# Minibinder replacements against an acidobacterial HPt domain

The target was an HPt domain-containing protein from unclassified Acidobacteriota.

Target sequence: MVTERRVWQRAEALRRLGGDEELLRELCQIFLEESPKLLQKLRQAVVYGDPEAALQAAHCLKGELSYLGAGKASQIARQLQDMADDKDLSQAAEKLAFLERELANLHCAMKDSAGMLR

Starting binder: DDDDDEEAFEEAIEVLSRFRKGRLDAEEVYSRLEPQGPHADLLQLVFRAYRRLAQRRSGSGADEEAAEDR

Folding the sequences together gives this model.
């Protein structure tokens, strides 16, 4: 079966987890539950113009997305991290909206995998 | 900075792998992963997965000595 999952590189994430399917499944489930809270922290930081809080939230999302194999979403989070590091959030709202759309796509991919793979 | 995150992640995975194989107990996992460090949110996600996985795998853990009320 050929996959073009640029949203989620599941095979790469699984390899980094030592092939542990059950661990990957639990990490994805917790990420699905917790990532809205991280996104809310990032949104509040962007809305209130708090570059330090935005930096921390974006950095955390970037790392989690990277180890779960979500390279595209991780790159978007890095761009927000760079804006926050420069203390310039003037373009952050647009980038945040893009990240939110990519996370929605990622969440769908993770939920589909949880239902289909054993 | 990216390299540092990846090293922390790989160390966390190694510790969790040892726990899954019975080479570490839960307190050792907690001590080694440093959930209060600068990567606390990232490690907290991994730590929650570890806790849930341990509960699912050790269904026999539900037989902890339940002290009846004393």

All structures and effects described here came from structure prediction, and none was measured.

## Helix 1 beside the target's Y67

Round 1 tried F9->Y in the binder, and predicted affinity stayed about level. F9 had packed against the target's R16 and Y67. Tyrosine keeps the aromatic ring and adds a hydroxyl, but the variant could not be placed reliably, so what that hydroxyl did was unclear. The starting design remained the parent sequence.

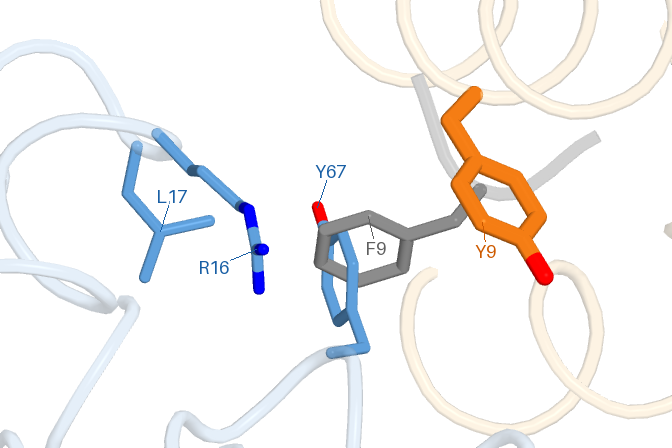
F9->Y near the target's R16, L17 and Y67, with the old side chain in gray, the new one in orange and target residues in blue. Only one of the repeated predictions is pictured each time, with dashes for its possible hydrogen bonds; a bond that most other predictions lack is treated as absent in the text.

## Helix 3 and the target's glutamates

In round 2, R48->Y, R52->F and R56->A together lowered predicted affinity. The binder's R48 had formed a salt bridge with the target's E34, R52 with E26 and E33, and R56 with E26, while R48 and R52 also lay against the target's I30. The variant's binding mode was uncertain. Removing so much positive charge opposite an acidic surface was a plausible cause, though no single replacement could be blamed.

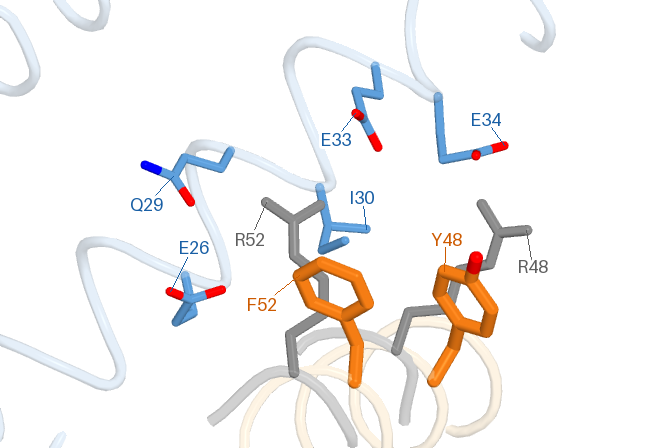
R48->Y and R52->F opposite the target's E26, I30, E33 and E34.

Round 3, H39->T, was disfavored by the calculation. The binder's H39 had made no consistent contact with the target, and the threonine variant gave no dependable pose, so the contacts did not explain the result.

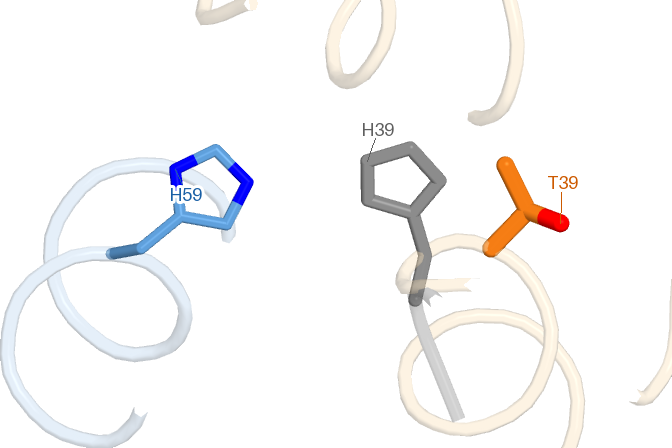
H39->T near the target's H59, with the variant overlaid on the earlier design's pose.

Predicted affinity fell in round 4 with V46->W, R52->N and R57->D. The binder's V46 had sat against the target's L27 and Y67, R52 had paired with E26 and E33, and R57 with E22. No trustworthy complex emerged. Tryptophan may have been too bulky, asparagine cannot form salt bridges, and aspartate could have repelled the target's E22, but these possibilities were not separated.

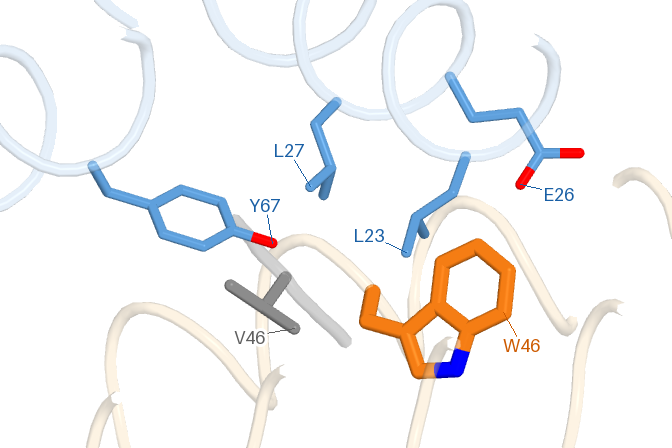
V46->W among the target's L23, E26, L27 and Y67.

Round 5 made R57->S alone and left predicted affinity essentially unchanged. The salt bridge to the target's E22 disappeared, and serine found no lasting contact in its place. That bridge therefore seemed dispensable, as solvent-exposed ion pairs often are. The replacement was not carried forward.

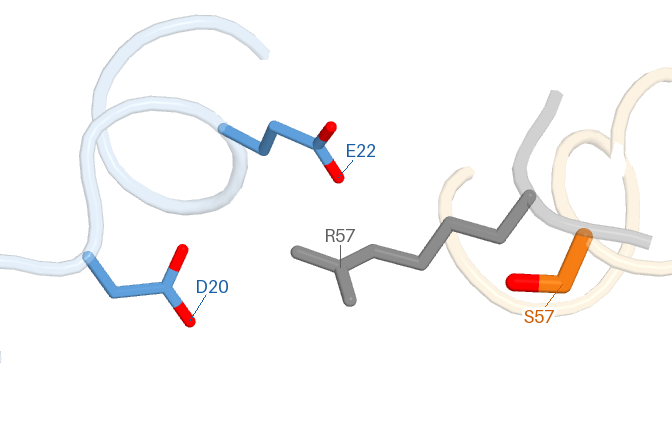
R57->S beside the target's D20 and E22.

The calculation disfavored R56->Y in round 6. Arginine had paired with the target's E26, something a neutral tyrosine cannot reproduce. The variant's placement was unreliable, but the contrast with round 5 suggested that the binder's charge at 56 mattered more than the one a residue further along.

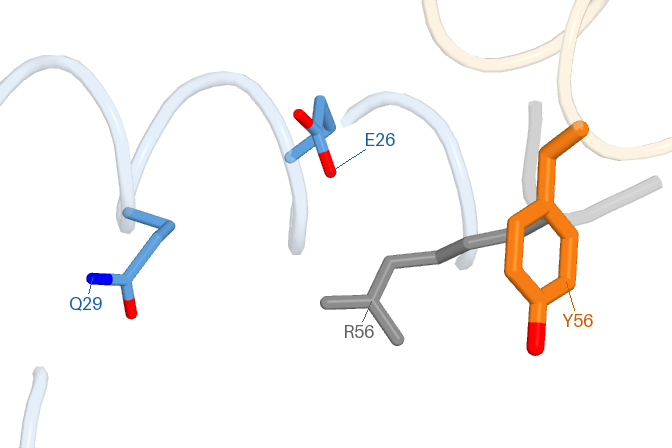
R56->Y next to the target's E26 and Q29.

Round 7 combined E6->Q, V46->H and R57->E, and predicted affinity dropped. In the parent sequence, E6 had bridged to the target's R16, V46 had touched L27 and Y67, and R57 had bridged to E22. Again the model settled on no clear pose. Neutralizing one charge, reversing another and putting a polar ring against a nonpolar patch could each have contributed. The starting design was still the parent sequence.

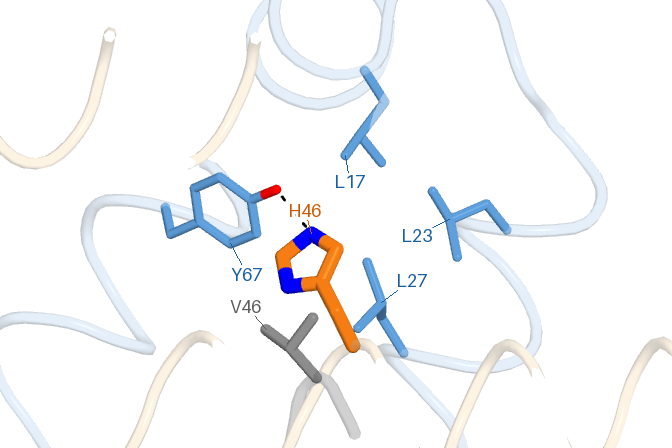
V46->H amid the target's L17, L23, L27 and Y67.

## Helix 3 near the target's C60

With D41->P in round 8, predicted affinity rose. Both aspartate and proline only grazed the target's C60, so the contact changes lay elsewhere. The binder's E6 gained a hydrogen bond to the target's S66 and its L16 came to rest on L23, while its A49 and L53 lost their packing on E26. Proline restricts the backbone and can suit the first turn of a helix, so it may have subtly repositioned the binder. This variant became the parent sequence.

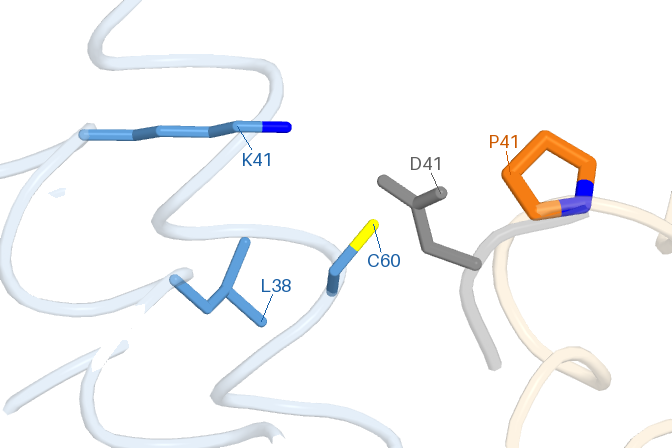
D41->P with the target's L38, K41 and C60.

## Helix 1 along the target's L17 and L23

Round 9 introduced I13->Y, which the calculation disfavored. The binder's I13 had packed on the target's L17, a natural pairing of aliphatic side chains. Tyrosine is longer and has a polar tip, so it may not have fitted, although the modelled complex was too uncertain to show a clash.

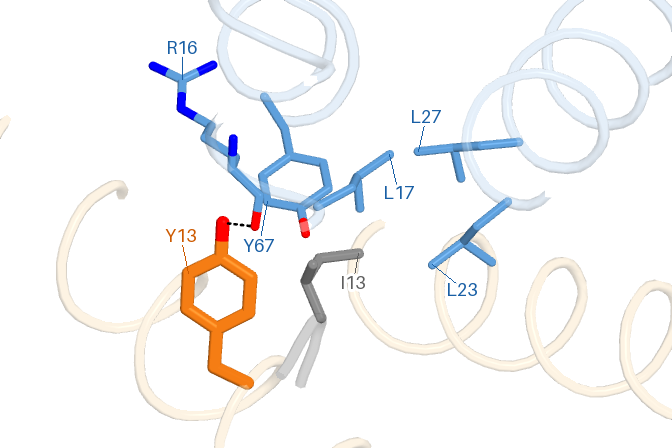
I13->Y surrounded by the target's R16, L17, L23, L27 and Y67.

S17->K, in round 10, also reduced predicted affinity. The binder's serine had only brushed the target's L17, D20 and L23. A lysine might have been expected to pair with that aspartate, but no reliable pose was found, and the contacts left the decline unexplained.

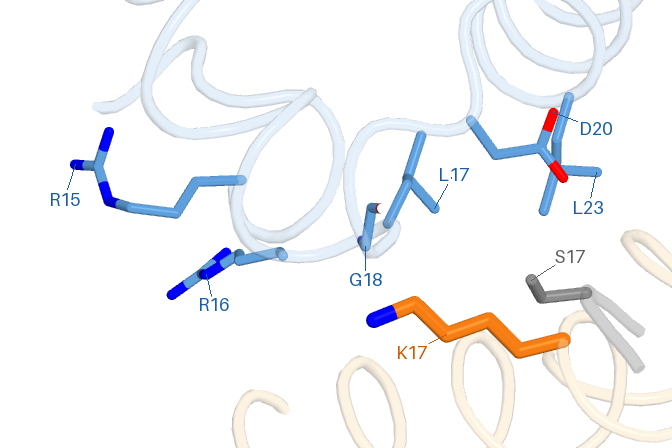
S17->K near the target's L17, G18, D20 and L23, with the variant overlaid on the earlier design's pose.

Round 11 brought F9->W, S17->R and R20->K, and the set was disfavored. In the parent sequence, F9 lay on the target's Y67 and S17 hardly engaged, while R20 packed against the target's D20, E22 and L23 and formed salt bridges with both acids. The new arrangement could not be resolved. A larger ring at 9 or a shorter cation at 20 might have disturbed the fit, but neither was tested alone.

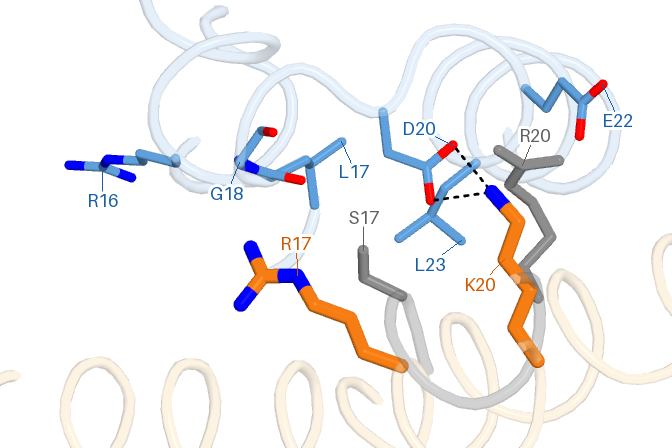
R20->K and S17->R facing the target's L17, G18, D20, E22 and L23.

## Both helices around the target's L23 and I30

In round 12, S17->R, R48->K and L53->F raised predicted affinity sharply. The binder's R17 made only glancing contact with the target's L17, G18 and L23. K48 did what arginine had done, packing on the target's I30 and E34 and keeping the salt bridge to E34. The binder's R20 lost its packing on D20.

The clearest difference was at binder position 53. Leucine had scarcely reached the target's L23, whereas phenylalanine covered L23, E22 and E26. A broad ring can bury both a leucine and the nonpolar stems of glutamates, making F53 a likely contributor, though it was never isolated. All three replacements entered the parent sequence.

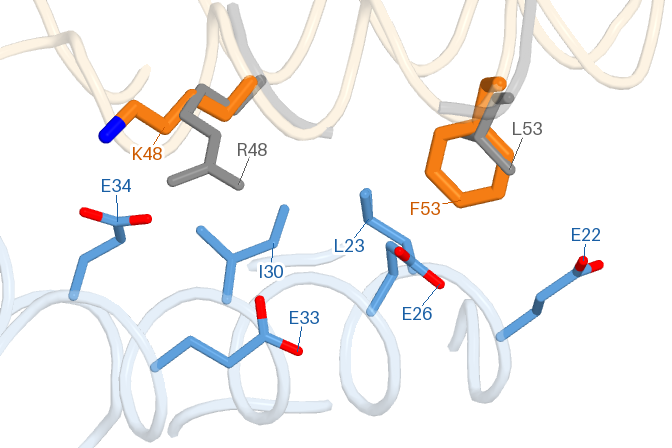
R48->K and L53->F against the target's E22, L23, E26, I30, E33 and E34.

The calculation favored round 13, which comprised D1->S, E10->D and L45->I. Binder position 1 stayed clear of the target. E10 had packed on the target's Y67, and the shorter D10 hydrogen-bonded to it instead. I45 retained leucine's contacts with the target's L27, I30, F31 and E64 but no longer reached L68, and the binder's R17 now packed on L17. The new hydrogen bond may have helped, as may the fit of the branched isoleucine. The whole set was carried forward.

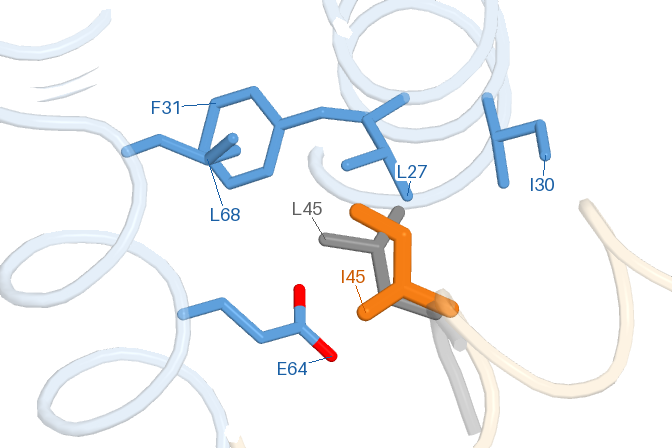
L45->I against the target's L27, I30, F31, E64 and L68.

## The surface around the target's G63 and Y67

Predicted affinity fell steeply in round 14, with L42->S, L43->T and V46->A. The binder's L42 had covered the target's G63, whereas serine lay against Y67. Position 43 had no stable contact either way, and alanine at 46, like valine in this parent sequence, just skimmed the target's L27.

The binder's F9 came off the target's G63 and E64, and D10 lost its hydrogen bond to Y67. A new backbone hydrogen bond between binder D5 and target Y67, and packing of binder P41 on target H59, evidently did not compensate. Shrinking these nonpolar side chains may have loosened the support for helix 1.

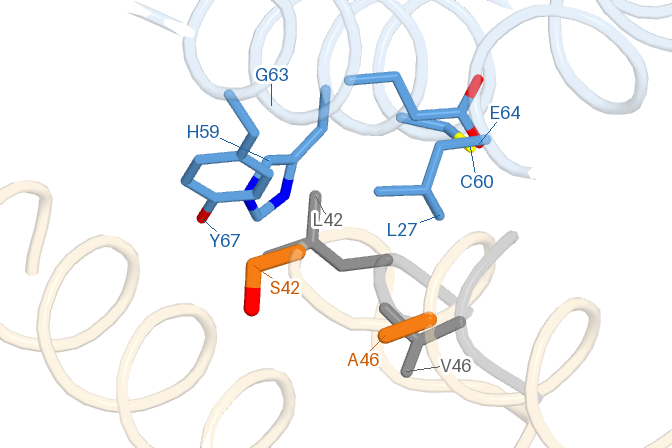
L42->S and V46->A near the target's L27, G63, E64 and Y67.

Round 15, with R20->K, L42->S and R70->D, was disfavored as well. The binder's K20 preserved the salt bridges to the target's D20 and E22, and position 70 remained away from the target. S42 kept contact with G63, packed on Y67 and hydrogen-bonded to it. The binder's D5 and E6 also gained contacts with the target's Y67, and E6 with S66.

Yet the same F9 and D10 contacts vanished as in round 14. That shared pattern pointed to L42->S without proving it, and showed that extra hydrogen bonds need not improve a prediction.

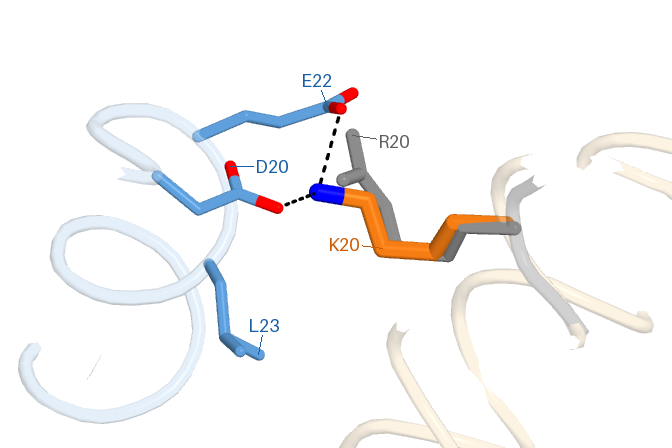
R20->K beside the target's D20, E22 and L23.

In round 16, E6->K, F9->M and L16->A caused a large fall in predicted affinity. The binder's K6 could not replace glutamate's salt bridge with the target's R16. M9 still touched the target's Y67 but missed G63 and E64, which the phenylalanine ring had covered. The binder's A16 lost leucine's contact with L23. Helix 1 thus gave up both charge pairing and packing, probably a cumulative cost.

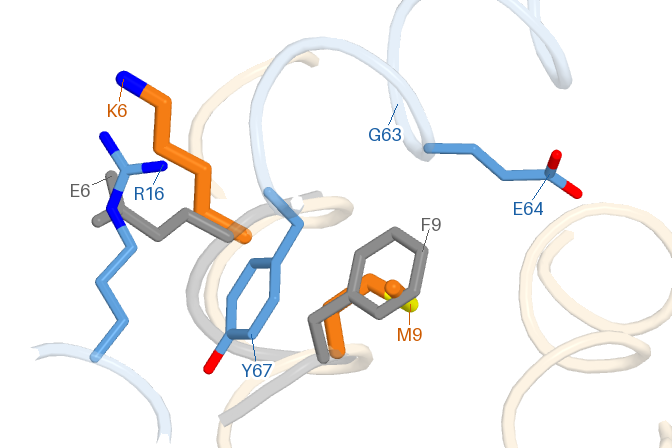
F9->M and E6->K opposite the target's R16, G63, E64 and Y67.

## The whole interface

The best design was the round 13 variant, carrying D1->S, E10->D, S17->R, D41->P, L45->I, R48->K and L53->F. Its predicted affinity was far above that of the starting design, and its interface was modelled with confidence.

Final binder: SDDDDEEAFDEAIEVLRRFRKGRLDAEEVYSRLEPQGPHAPLLQIVFKAYRRFAQRRSGSGADEEAAEDR

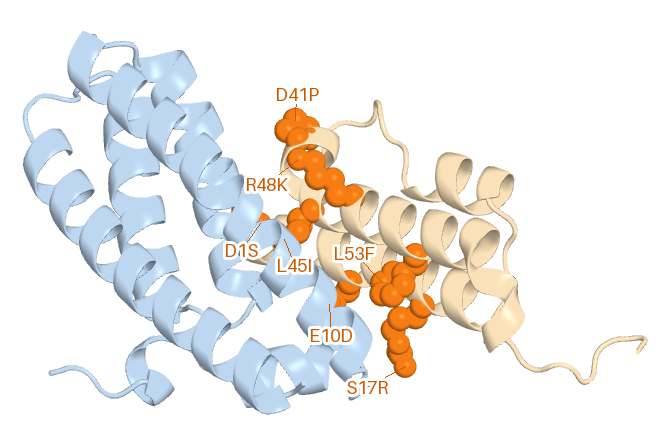
The final complex, with the target in pale blue, the binder in pale orange and side chains that differ from the start as orange spheres.

The predictions favored a nonpolar center built from binder helices 1 and 3. It used an aromatic ring at 9 over the target's G63, E64 and Y67, and another at 53 over E22, L23 and E26. Aliphatic side chains filled the rest: the binder's I13 on the target's L17 and Y67, L16 on L23, L42 on G63, and I45 on L27, I30 and F31. Proline was favored at binder position 41, apparently for indirect reasons.

Around that center, the favored design matched the target's charges. The binder's acidic D2, D5 and E6 met the target's K62, R78 and R16, and its D10 hydrogen-bonded to Y67. Its basic R20, K48, R52 and R56 met the target's D20, E22, E26, E33 and E34, while the charge at binder position 57 appeared optional.

The single replacements to avoid, by these predictions, were tyrosine at 13 or 56, lysine at 17 and threonine at 39. Evidence from combined replacements, which was less specific, also argued against shrinking the binder's L16 or L42, giving up the ring at 9, enlarging V46, reversing the charge at 6, or stripping positive charge from the face of helix 3.